Q: The target is ATP synthase subunit delta from Bacteroidota: MLRETRVASRYAKSFIGLCIDQGKLEEAYNDMSLIVDTCAGSKELKLLLKSPIIKPEKKVKVFKEVFSKHIGTLSNTFISIITKHGRENYLAEIAIQFQQQYKEHKKIITAIVSSAAGLDENIRSAVLKTIEDSVKSEVELLEKKNEKLIGGLVIRIGDKQYDASIQRSINDLKKTFNQRHFTAN

The starting minibinder is: MAVYAEVKNGYLYVAEVDEDGNPVLRQRRIRDPEAQRRYREAYRELARRFPESYRRGKEAFRAFFR

Modelled complex:
Amino acid sequence: MLRETRVASRYAKSFIGLCIDQGKLEEAYNDMSLIVDTCAGSKELKLLLKSPIIKPEKKVKVFKEVFSKHIGTLSNTFISIITKHGRENYLAEIAIQFQQQYKEHKKIITAIVSSAAGLDENIRSAVLKTIEDSVKSEVELLEKKNEKLIGGLVIRIGDKQYDASIQRSINDLKKTFNQRHFTAN
Amino acid sequence: MAVYAEVKNGYLYVAEVDEDGNPVLRQRRIRDPEAQRRYREAYRELARRFPESYRRGKEAFRAFFR
């Protein structure tokens, strides 16, 4: 794992612990998700965060203009703390690590579903329910379209991969999971 | 890169366009309806700074809900 990922993970661990103690975990998760998504939507903001030339004070000013009124007091305080420690360039990575640690704490499993054409809403709901029932956990669905797939859908949970016809019923998916032991890896 | 957030069928979804240009739909585990509304409104206010990213993200979202 990258060195900066280890640093970001430690800051995220400290912050999630504080948020749990203060009863602000869900608010903080919302705030960290907003930071992640805003940075994903802006190359300019990403480049500003990583720039060694831009002074930390200016980076904080931009963060305040963008985020301050949209996130809670605890998250605003946290951003100030990481800036005082000279770690503001890790903000996006810290927020990503917070999301991961949040999902671990809440026992939320990510399932990646790939198809050539996408899923209609009924199939999406049925696939989600089938996976949730199989793993006995809440599931975060990540859906991808991959035009290079030839028929069906591919479901990935951890290092396990399952193939099924996209036009087959949910019963085929249940049968696939029941015939193969599902293990975390 | 492009991102768009919307609430559909009781879930908060974030549609992205990945590094290869492929649309991706992520279900965020933000379950409280008021929190979902606040997130969507906050993101849309922020997205005004990035109108092309918002437009591309909205197209990615529509690819999963057409």

A: All structures and binding outcomes here are computed predictions, not measurements.

Q: Is the binder's K8R/E16Q variant predicted to improve on the start?

A: Yes, an improvement, and it becomes the running best. In strand 1, R8 keeps lysine's salt bridge to target E121. In strand 2, Q16 removes a negative charge beside target D37. Relieving that repulsion may outweigh the salt bridges lost elsewhere, though neither swap is tested alone.

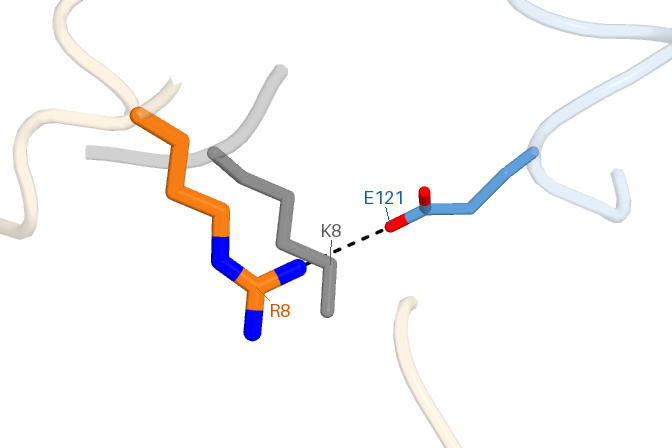
K8R is shown by target E121, with the old side chain gray, the new one orange and the target blue. These views use one predicted model apiece and draw its polar contacts as dashes; the discussion ignores those that don't recur across predictions.

Q: What is the impact of V3L/Q27M on binding strength?

A: Predicted strength is about unchanged, so the running best stays. In strand 3, M27 keeps the backbone hydrogen bond to target L141 and adds packing against target R124, L128 and L141. Possibly offsetting this, binder L3 loses target G41 and binder P23 loses target K145.

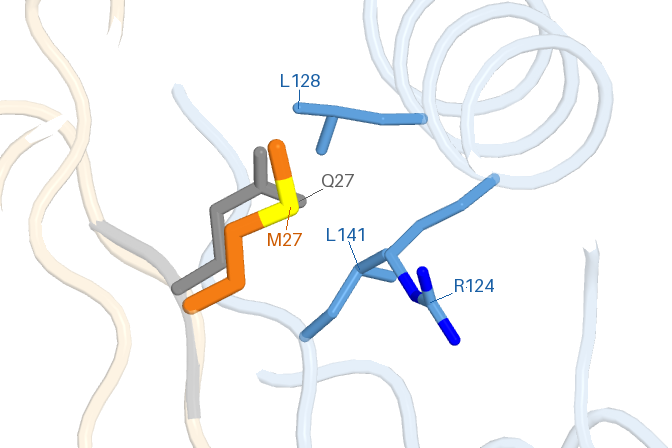
Q27M is shown with target R124, L128 and L141.

Q: Would the binder bind better or worse after V14L/N22F?

A: Worse, by prediction. Strand 2's L14 meets target D37 as valine does, while strand 3's F22 turns a glancing contact into packing against target K144, N146 and K148. The cost may lie elsewhere, as binder R8 loses its salt bridge.

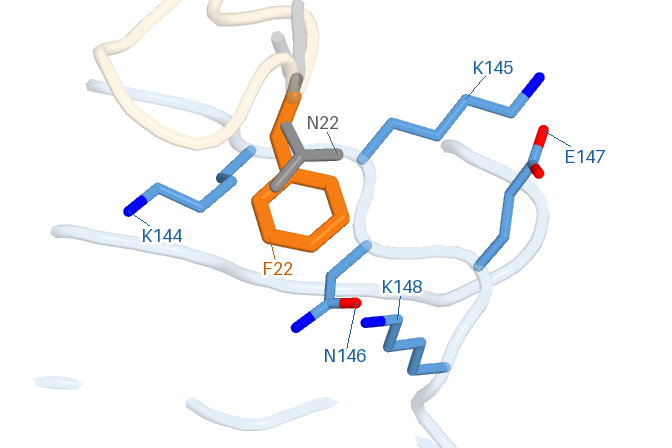
N22F is shown with target K144 through K148.

Q: The A2G candidate and the running best bind about equally. True or false?

A: False; it is predicted to bind worse. Alanine in strand 1 only grazes target A40 and G41, whereas glycine gains a backbone hydrogen bond to G41. Glycine's flexibility may cost the strand more than that bond returns.

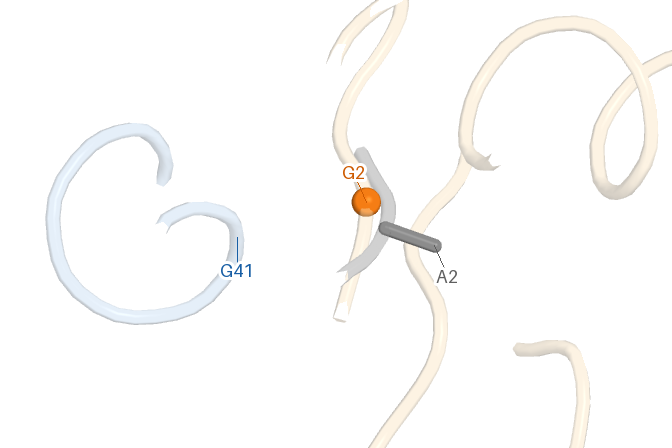
A2G is shown with target G41.

Q: Is A35G/E41D expected to beat the running best?

A: No, a step backward. These helix 1 positions only brush target N30 and H70, respectively, before and after. Both new residues favor helices less, which may unsettle the binder.

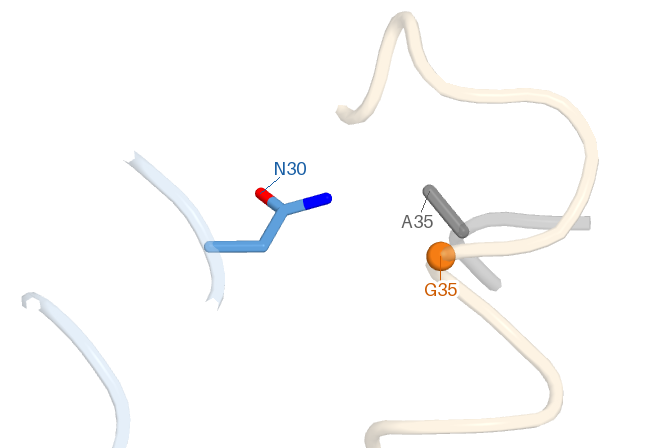
A35G is shown with target N30.

Q: How does Q27N affect binding strength?

A: Computed strength decreases. The backbone bond to target L141 survives, but binder Y11 loses its contact with target L128. Asparagine's poor fit to strands is a possible cause.

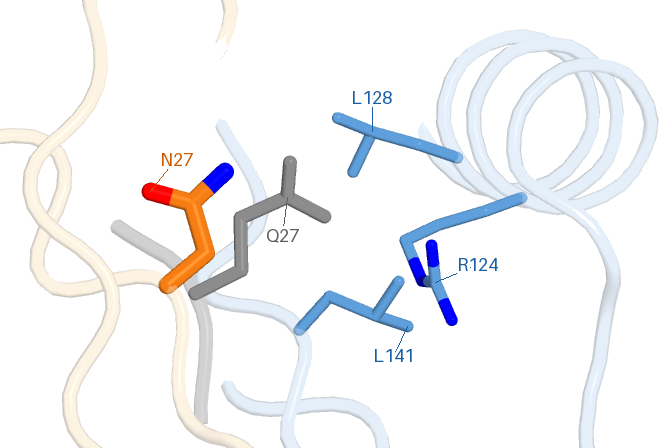
Q27N is shown with target R124, L128 and L141.

Q: Better or worse after R38A/F50Y?

A: Worse, in the model. Alanine removes helix 1's salt bridge from R38 to target D31, while loop position 50 rests against target S42 with either ring. The missing bridge is a plausible cause, but the swaps are not separated.

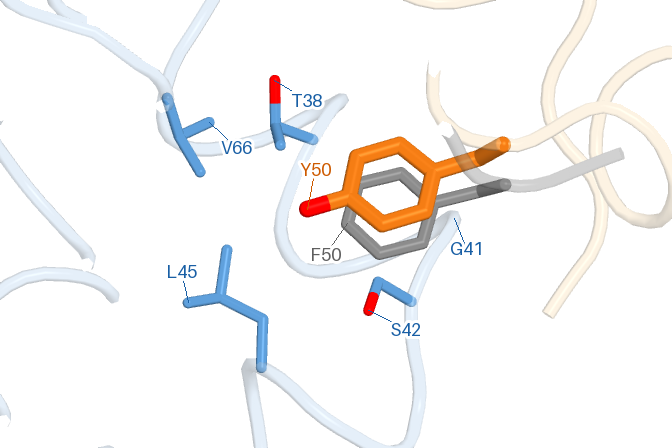
F50Y is shown with target T38, S42 and V66.

Q: R66Y leaves binding about equal. True or false?

A: False; predicted binding is weaker. The binder's terminal arginine hydrogen-bonds to the backbone of target A117, despite lying near positively charged target K145. Tyrosine finds no lasting contact, suggesting that the tail loses an anchor.

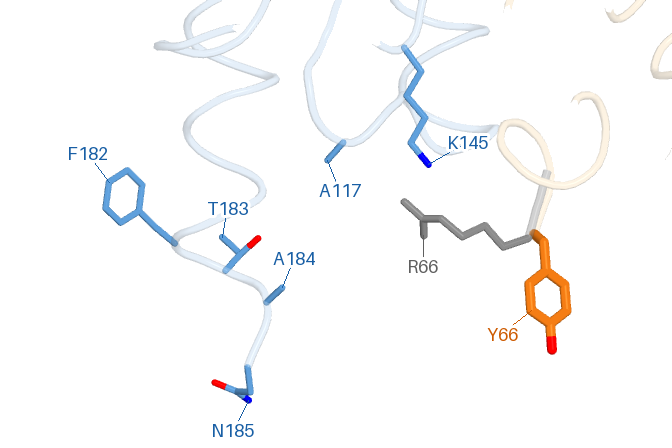
R66Y is shown with target A117 and K145.

Q: Is V3L/E45L predicted to be an improvement?

A: No, a setback. Binder L3 keeps target G41 but loses D37, and helix 1's L45 still lies against target H70. V3L also appears in an earlier neutral pair, so suspicion leans toward losing the acid near target K69.

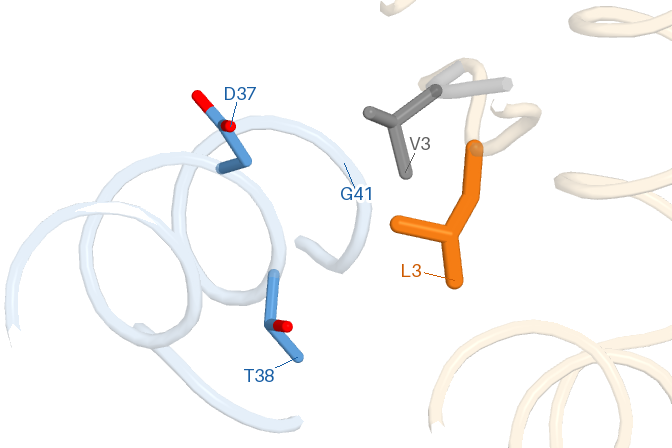
V3L is shown with target D37, T38 and G41.

Q: What does Y39F do to binding strength?

A: Predicted strength is essentially unaffected, and the swap is not kept. This helix 1 tyrosine contacts target L34 and hydrogen-bonds to target D37; phenylalanine leans on target N30 instead. The hydroxyl appears dispensable.

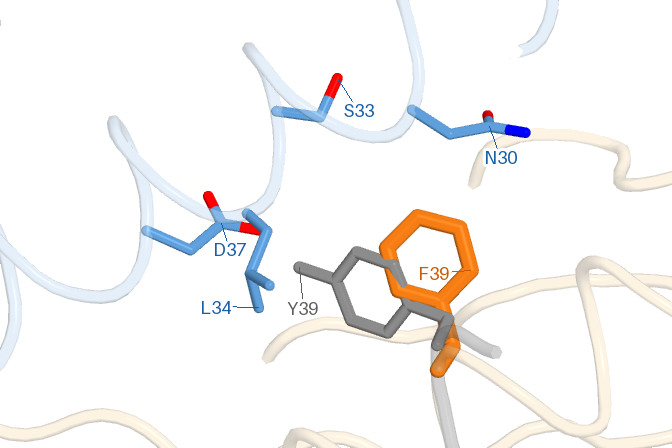
Y39F is shown with target N30, L34 and D37.

Q: Would the binder bind better or worse after R29E?

A: Worse, the prediction says. Strand 3's arginine skims target E132 and E138, while glutamate holds no steady contact. Placing an acid near those acids is probably unfavorable.

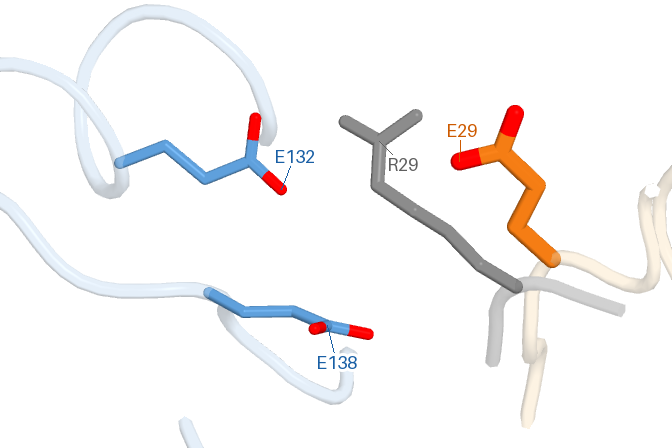
R29E is shown with target E132 and E138.

Q: A42I/F64E binds about as well as the running best. True or false?

A: False; it is predicted to bind far worse. Helix 1's I42 adds target V66 and F67 to alanine's contacts with L34 and H70. Helix 2's E64 keeps target K145 but loses packing against target E143 and a backbone hydrogen bond to target R124. An acid replacing a ring beside E143 looks costly, though crowding by isoleucine could contribute.

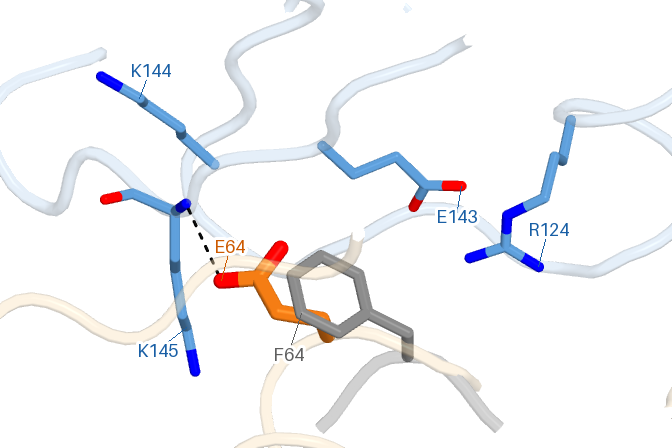
F64E is shown with target R124, E143 and K145.

Q: Is L25F/F64V an expected improvement?

A: No, a large step backward. Strand 3's F25 keeps its backbone bond to target E143 and adds packing there and against target R124. Binder V64 retains its backbone bond but loses the ring's contacts with target E143 and K145. Two large drops now share the loss of F64, which suggests the ring matters without isolating it.

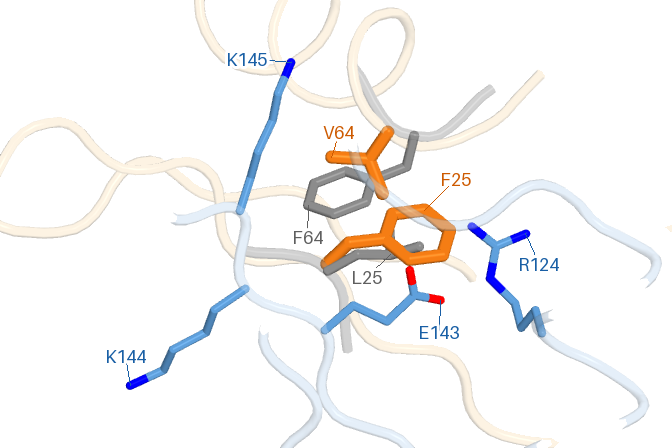
L25F/F64V is shown with target R124, E143 and K145.

Q: What is the impact of A2N?

A: Modelled binding strength decreases. Like alanine, asparagine hardly reaches target G41, and nothing shifts elsewhere. The contacts do not explain this result.

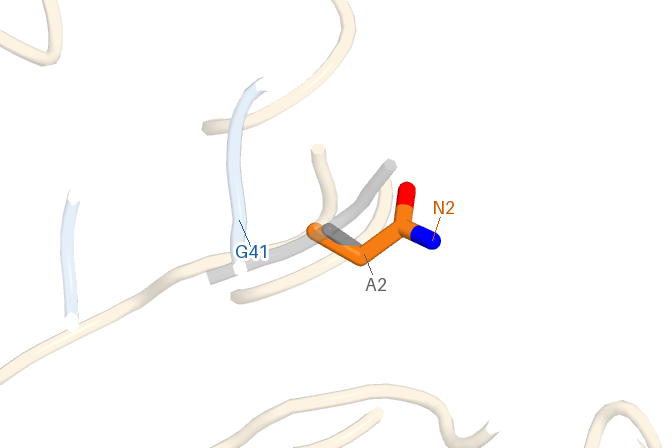
A2N is shown with target G41.

Q: Better or worse with V3S/Y39F?

A: Neither; binding is predicted to be similar, so the running best stands. Binder S3 trades valine's packing against target D37 and G41 for a hydrogen bond to D37's backbone. Binder F39 again gives up its bond to D37, this time touching target N30 and L34.

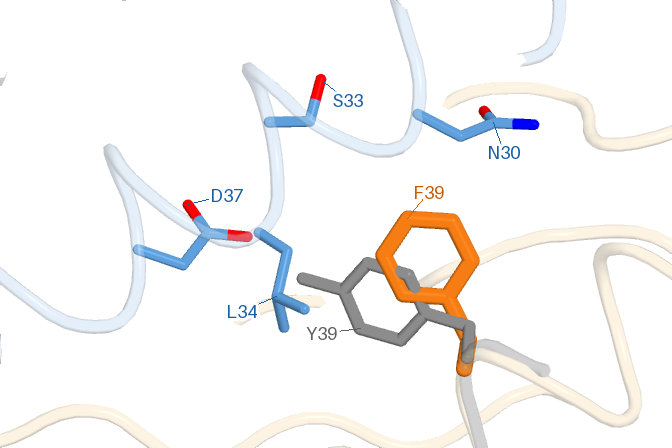
Y39F is shown with target N30, L34 and D37.

Q: Q27T and the running best bind about equally. True or false?

A: False; this candidate is predicted to bind better and becomes the running best. The backbone bond to target L141 persists. Neighboring binder L25 and R28 gain packing against target E143 and E140, although binder P23 loses target K145. Threonine's branched side chain favors strands and may steady the pairing, consistent with asparagine's opposite effect.

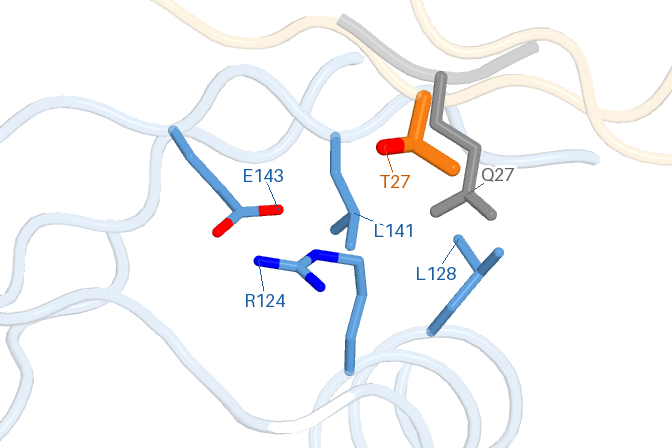
Q27T is shown with target R124, L128, L141 and E143.

Q: Is Y39L/E45D predicted to improve on that?

A: Yes, and both swaps are kept. Binder L39 leaves target L34 and D37 for N30, while binder Y43 takes over the L34 packing and the D37 hydrogen bond. Binder D45 retains glutamate's salt bridge to target K69 and contact with target H70, adding a hydrogen bond to the latter. Either swap could be responsible.

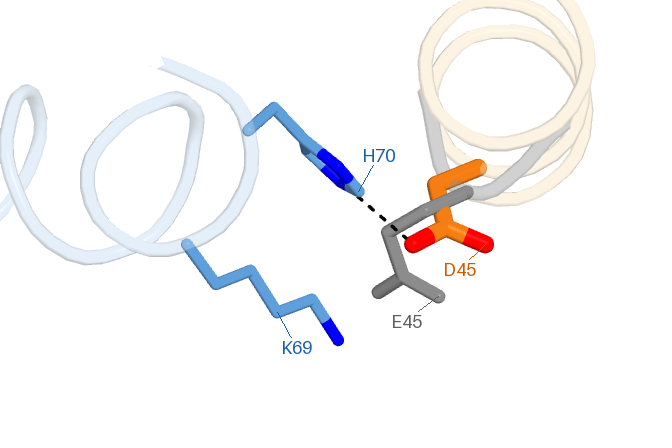
E45D is shown with target K69 and H70.

Q: Which design is best overall?

A: The one carrying K8R/E16Q/Q27T/Y39L/E45D, predicted to bind far better than the start, with a confidently modelled interface: MAVYAEVRNGYLYVAQVDEDGNPVLRTRRIRDPEAQRRLREAYRDLARRFPESYRRGKEAFRAFFR

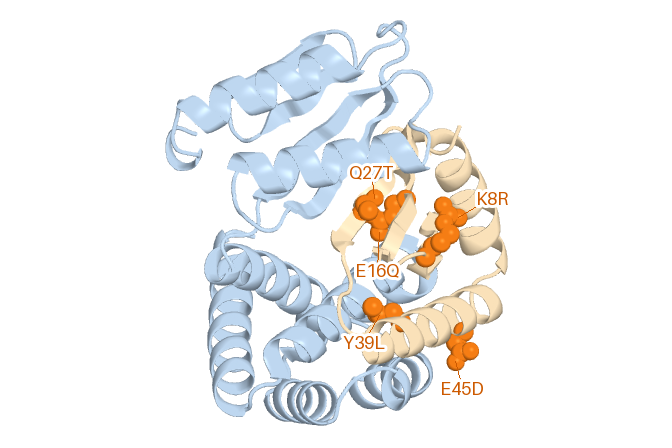
The final complex is shown with the target pale blue, the binder pale orange and the changed side chains as orange spheres.

Q: What does this target want from a binder?

A: The predictions favor backbone pairing of binder positions 25 and 27 with target E143 and L141, with strand-friendly threonine at 27. Nearby, they favor keeping the binder's aromatic F64 against target E143 through K145, a positive residue at 8 for target E121, and arginine at 66.

Along the target's helices, they favor the binder's neutral Q16 and hydrogen-bonding Y43 facing target D37, and an acid at binder position 45 for target K69 and H70. Binder positions 3 and 39 tolerate some variety, while position 2 does best as alanine.

They argue against acids beside target acids, as at binder positions 16, 29 and 64, and against residues likely to loosen a strand or helix. Bulkier side chains that add contacts do not by themselves ensure better predicted binding.